# Fitting a nanobody to the charged face of a PLAT domain

How do you grip a surface that mixes acids, bases and exposed hydrophobic side chains? This site on a PLAT domain-containing protein from Euteleostomi has glutamate-bearing strands beside a loop rich in lysine and arginine, with aromatic rings in both. Any charged group a binder covers needs a partner to replace the water it loses.

Target: VLVPVKYEVIVVTGSQKGSGTDANVHITIFGVNGDSGKRRLKQKFRNLFERGSTDRFYLEILELGELKKVWIEHDSSGISPGWLVERVEITNSATGITTNFPCGKWLDKNKGDQLTWRELFPRS

Starting nanobody: QVQLVESGGGLVQPGGSLRLSCAASGFDISKYEMNWVRQPPGKGLEWVSGISFFGDRTTYADSVEGRFTIIRDNDKKMVYLQMTSLKTEDTAVYYCARYVIKDNENDLDHEGQGTQVTVSS

Predicted starting complex, target first:
């Protein structure tokens, strides 16, 4: 039986000039027991994904078990869509277990490998 | 049945201190990140501070960092906002709020009447 769990998702945006994004951001979280589906990372009352920011979200997801990877992505919308993602941290609120997903790469169709998504893997 | 009751506001001089309280009932406070938001006169709501389920992570708006401290006591079903070095721009109605998830969107759910903080000489 799968039981919904609150997962805390922390996203750290790089501090270089232009690192923040105005685009719509989504995450998909994969664990040994399944995946979250594509989830919007949005909050009312706050400006999100600003240069140098740390943004915290909660998602209700059926228990995923040990986390395997995440997809982090944006839709290149808005005026300044390019985004430098330093890392993602995900904590299972029921177990207290935190999994770190380093990135350090641009999600920008005009930079580097030109991808607006990243597949990120845990660091031990 | 969910209730959030704010108290502890008042009139205070610049540089002063106040401690706001939020009494929660009708839900299990330990399962929610709790937050403070405020509404300055004639303006919309702005987020002030948040505290994780266990109290181990706190966040603050830039305008209050270093001056305000959010505290929770899950056993007493209370959330507090300790405010120091108050400024006239801190004048607002302060509300306690639950961090909720609606249709894949994170939102702040405030149901109380709030407590007025007025910082004036």
């Amino acid at each position: 039986v799968l039981v919904p769990v609150k997962y805390e998702v922390i996203v750290v945006t790089g501090s270089q000039k232009g690192s923040g994004t105005d685009a719509n951001v989504h995450i998909t979280i994969f664990g040994v027991n399944g995946d979250s589906g594509k989830r919007r990372l949005k909050q009312k009352f706050r400006n999100l994904f600003e240069r140098g920011s740390t943004d915290r979200f909660y998602l209700e997801i059926l228990e995923l078990g040990e986390l395997k990877k995440v997809w982090i992505e944006h839709d290149s919308s808005g005026i300044s869509p390019g985004w430098l993602v330093e890392r993602v941290e995900i904590t299972n609120s029921a177990t207290g277990i935190t999994t770190n997903f380093p990135c350090g790469k641009w999600l920008d169709k005009n930079k580097g490998d030109q991808l607006t998504w990243r597949e990120l893997f845990p660091r031990s | 049945q969910v209730q959030l009751v704010e108290s502890g506001g008042g009139l205070v001089q610049p540089g002063g201190s106040l401690r706001l309280s939020c009494a929660a009932s009708g839900f299990d406070i330990s399962k929610y990140e709790m937050n403070w938001v405020r509404q300055p006169p004639g303006k919309g709501l702005e987020w002030v501070s948040g505290i994780s389920f266990f109290g181990d992570r706190t966040t603050y708006a830039d305008s209050v960092e270093g001056r305000f401290t959010i505290i929770r006591d899950n056993d007493k079903k209370m959330v507090y906002l300790q405010m120091t070095s108050l400024k006239t721009e801190d004048t607002a109605v302060y509300y306690c709020a639950r961090y909720v998830i609606k249709d894949n969107e994170n939102d702040l759910d405030h149901e109380g009447q709030g407590t007025q903080v007025t910082v004036s000489s």

All structures and effects on binding here are computed rather than measured, and reflect how a structure prediction model judges the interface. Numbering runs sequentially along each chain, not by an antibody scheme. Each mutant is built on and compared with the reference, the best design so far.

## CDR3 and the basic loop

As a result of N104G/N106D, a great deal of predicted affinity is gained. The starting nanobody has no reliable placement, but the mutant docks, with D106 in its third binding loop (CDR3) making backbone-to-backbone hydrogen bonds to target K42 and K44. Binder G104 only grazes target R40 and K42. Glycine may let the loop turn while aspartate suits the positive surroundings, though their contributions cannot be separated. Both are kept.

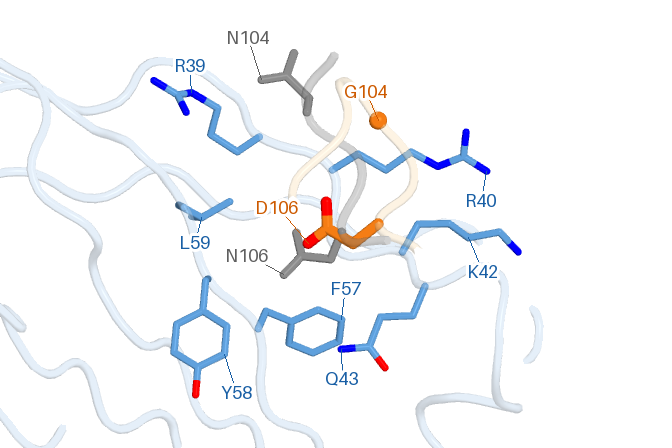
N104G/N106D near target R40, K42 and Q43, with old side chains gray, new ones orange and target residues blue. The close-ups each come from a single predicted structure, whose polar contacts are dashed; the text goes by what most predictions agree on, which may be fewer bonds.

With Y99R/I101F, the binder is predicted to bind far less tightly. In the reference, Y99 hydrogen-bonds to target Q43 and rests against F45 and Y58, while binder I101 lies against target K6, Y58 and E60. The mutant cannot be placed reliably. Added positive charge near a basic loop, or extra bulk at 101, could be responsible.

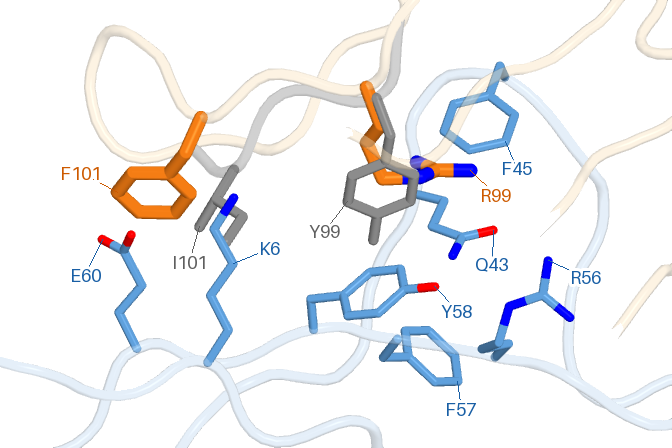
Y99R/I101F laid onto the earlier design's pose, among target K6, Q43, F45, Y58 and E60.

## CDR2, its neighboring loops and the target's strands

The G55H/R57K variant's modelled affinity is higher than the reference's. Both mutations lie in CDR2. G55 has no consistent partner, whereas H55 hydrogen-bonds to target E8. Binder K57 retains arginine's packing against target I10 and its salt bridge to E89, but not the bridge to E8. Binder S52 also gains contact with target R56, and binder F54 with target T91. The loop plausibly sits better as a whole, and this becomes the reference.

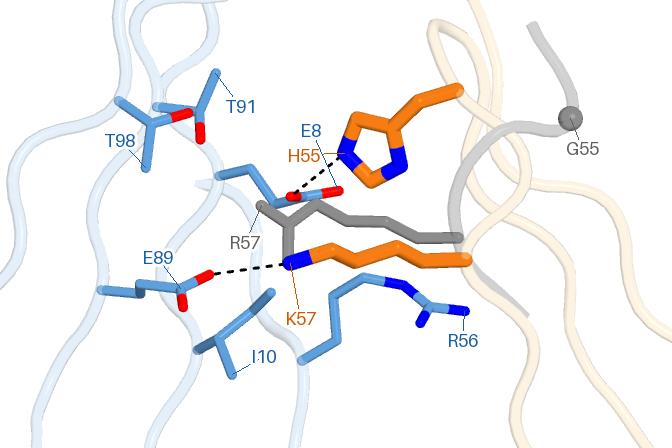
G55H/R57K beside target E8, I10 and E89.

S52D/D106N brings a large loss of predicted affinity. Binder D52 still touches target R56, as serine does, but puts a negative charge close to target E8. Binder N106 gives up the backbone pairing with target K42 and K44, instead touching F57 and bonding to the backbone of Y58. Repulsion and a displaced CDR3 are both reasonable suspects.

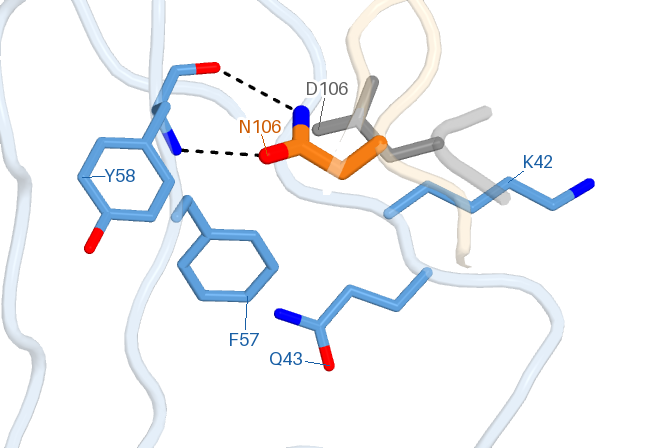
D106N with target K42, Q43, F57 and Y58.

With K31D/D56G, the binder is expected to bind about as tightly as before. Position 31, in CDR1, keeps its backbone hydrogen bond to target K6 despite the charge reversal, and binder position 56 has no lasting contact either way. Binder S52 picks up hydrogen bonds to target E8 and Y58 without evident net benefit. The reference stays.

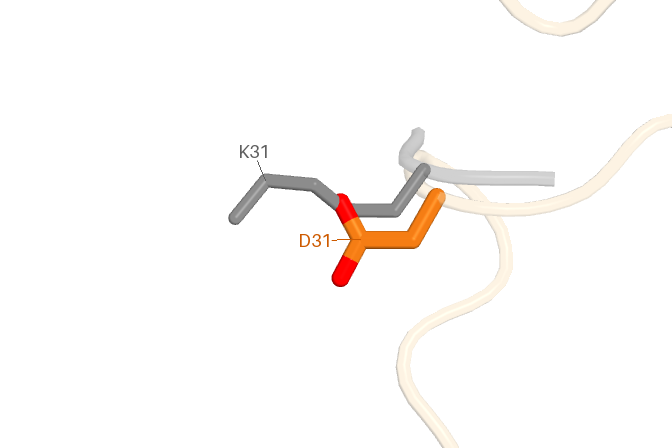
K31D, with no target residue close enough to be drawn.

For F54L/K57R, computed affinity is higher than the reference's. Binder L54 covers the same target residues as phenylalanine: E8, T91 and S93. The restored R57 bridges both target E8 and E89 while staying against I10, perhaps because its broad guanidinium group spans two acids well. Binder S52 bonds to target E8 and Y58, and binder T59 to target R56. Neither mutation can claim the gain alone, and both carry forward.

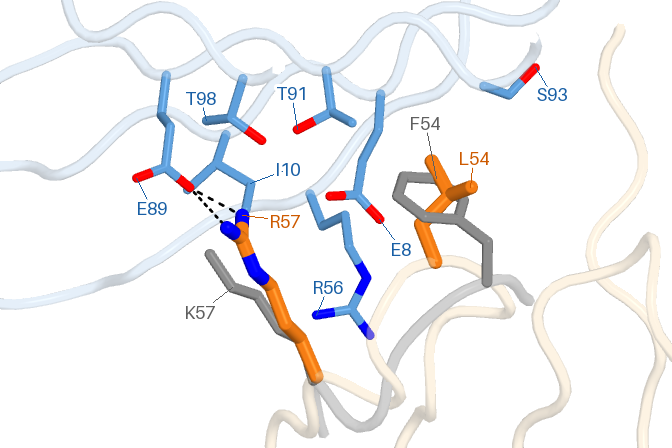
F54L/K57R among target E8, I10, E89, T91 and S93.

As a result of L54F/D106N, much predicted affinity is lost. Binder F54 keeps target T91 and S93 but leaves E8, while binder N106 again trades the basic loop for the backbone of target Y58. Binder S52 loses both hydrogen bonds, and binder R57 leaves target I10. With both loops disturbed, the cost cannot be pinned on phenylalanine.

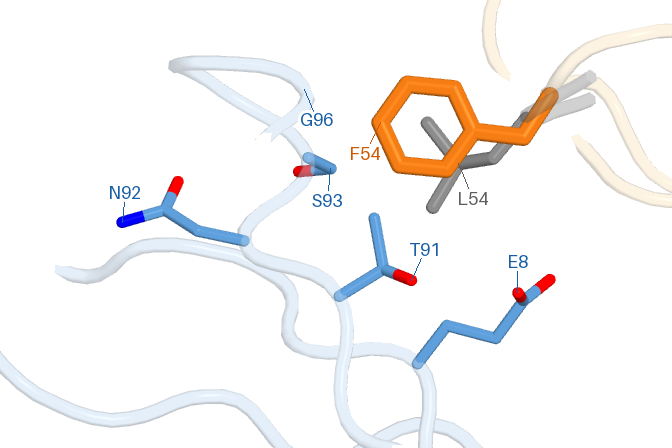
L54F beside target E8, T91 and S93.

With L54V/L108P, the binder appears in the model to bind less tightly. The shorter V54 reaches target T91 and S93 but not E8. In CDR3, P108 touches target F45 as leucine does, yet binder Y99 loses that ring, possibly because proline reshapes the loop. New contacts from binder framework residues L45 and W47 to target F45 apparently do not compensate.

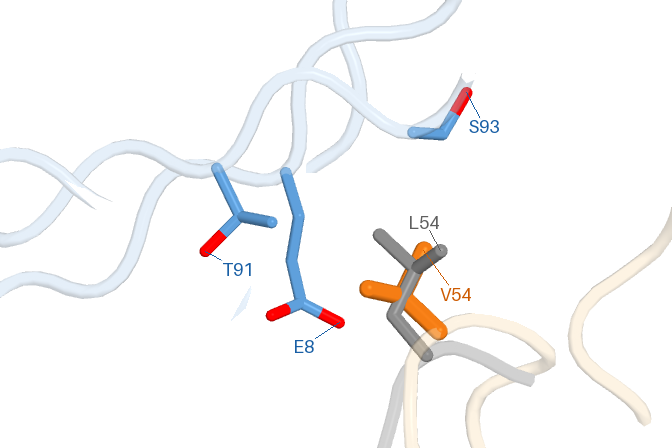
L54V with target E8, T91 and S93.

## Around target Y58 and the flanking loop

The S52F/G104D variant's predicted affinity is far lower than the reference's. Binder F52 lies against target E8 and R56 but lacks the hydroxyl that lets serine bond to E8 and Y58. Binder D104 forms a salt bridge with target R40, which glycine only brushes. That bridge may be outweighed by crowding at 52 or by lost backbone freedom at 104.

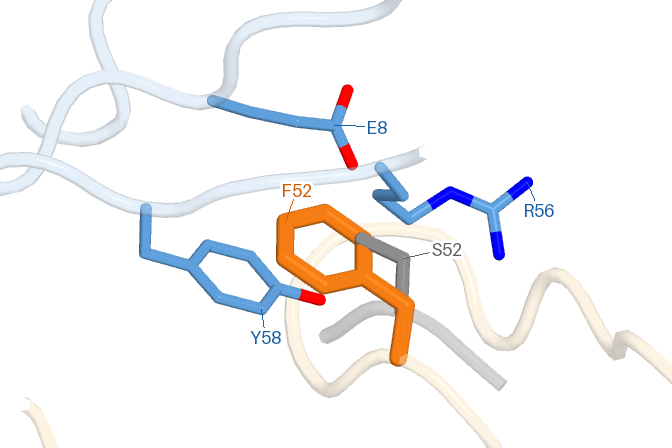
S52F among target E8, R56 and Y58.

T58K/D106M costs a great deal of computed affinity. Binder T58 only skims target R56, and K58 finds no regular partner. Binder M106 abandons the pairing with target K42 and K44 to lie on F57, Y58 and L59, while binder S52 loses its hydrogen bonds. The hydrophobic methionine may draw CDR3 into a less favorable position.

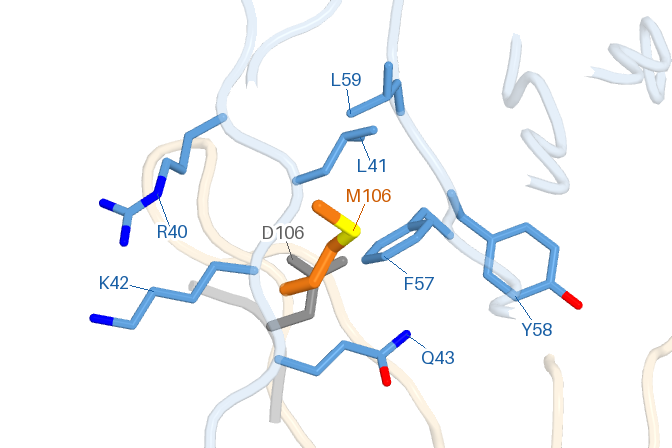
D106M near target K42, F57, Y58 and L59.

With F53N/R57K, the binder is predicted to hold the target less tightly. The ring of binder F53 contacts target K6, Y58 and S93, whereas asparagine scarcely reaches Y58. Binder K57 bridges both target E8 and E89 this time but loses I10. Lost packing therefore seems a better explanation than lost charge pairing.

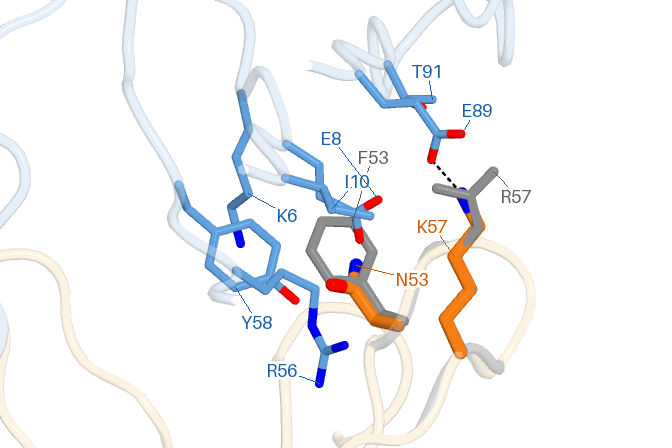
F53N/R57K with target K6, E8, I10, Y58 and E89.

For S52T/E105Y, modelled affinity falls far below the reference's. Binder T52 stays against target R56 but loses serine's hydrogen bonds, perhaps because its methyl group misdirects the hydroxyl. Binder Y105 touches target K42 and K44 as glutamate does, without the complementary charge. Binder D107 also loses its salt bridge to target K44.

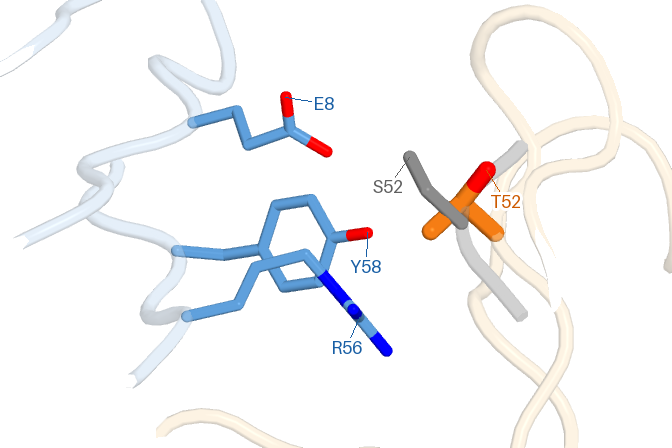
S52T beside target E8, R56 and Y58.

As a result of Y99F/D106Y, predicted affinity drops sharply. Binder F99 lacks the hydroxyl available to bond with target Q43, and a bulky ring replaces the aspartate whose backbone pairs with target K42 and K44. No dependable docking emerges, so there are no new contacts to show which change matters more.

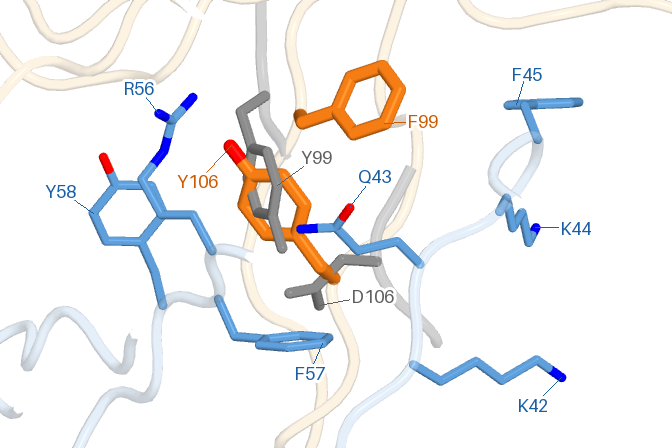
Y99F/D106Y with target K42, Q43, K44, F45 and Y58.

With F53H/E105D, the binder is expected to bind much less tightly. Binder H53 keeps target Y58 but loses K6 and S93. Binder D105 forms a salt bridge to target K42 but no longer touches K44, and binder S52 loses its hydrogen bonds. Both substitutions look conservative, yet the smaller side chains may lack the necessary reach.

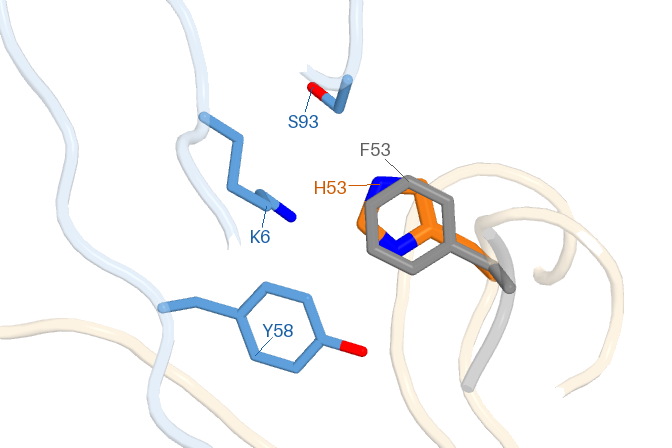
F53H near target K6, Y58 and S93.

The G104K/D107G variant's computed affinity is far lower than the reference's. Binder K104, like glycine, hardly meets target R40 and K42, while binder G107 forfeits aspartate's packing and salt bridge with target K44. Binder S52 loses its hydrogen bonds, and binder Y99 leaves target F45. Making CDR3 more positive probably suits this basic patch poorly.

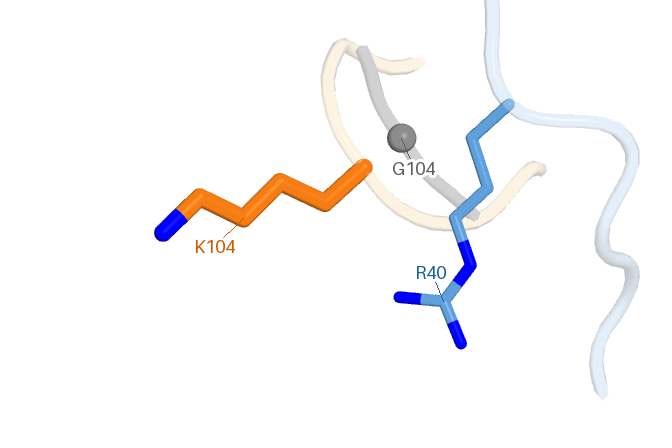
G104K beside target R40.

## The whole interface

The best design overall is F54L/G55H/N104G/N106D, with position 57 back at its original arginine. Its interface is confidently modelled, and its predicted binding is far better than the starting nanobody's.

Final nanobody: QVQLVESGGGLVQPGGSLRLSCAASGFDISKYEMNWVRQPPGKGLEWVSGISFLHDRTTYADSVEGRFTIIRDNDKKMVYLQMTSLKTEDTAVYYCARYVIKDGEDDLDHEGQGTQVTVSS

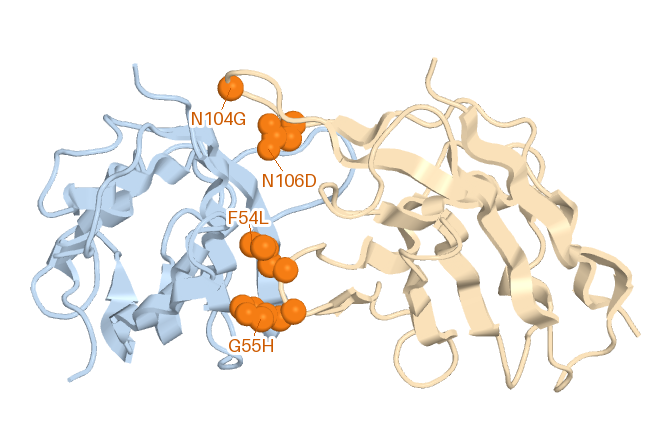
The final complex, with the target pale blue, the binder pale orange and side chains that differ from the start as orange spheres.

Against the target's basic loop, the predictions favor an acidic CDR3: glycine at 104, then E105, D106 and D107 along target K42 and K44. Every mutant replacing D106 fares far worse, although each carries a second mutation and backbone bonds alone do not explain a preference for aspartate. Binder Y99, I101 and L108 supply aromatic and aliphatic packing around target F45 and Y58.

On the strands, they favor a small hydrogen-bonding serine at binder 52, phenylalanine at 53 and leucine at 54, alongside H55 and an arginine at 57 that spans target E8 and E89. Since mutations come in pairs, these preferences are inferences. The predictions argue against bulk or negative charge at 52, smaller polar residues at 53, a more positive CDR3, and any trade of the backbone pairing at 106 for new contacts elsewhere.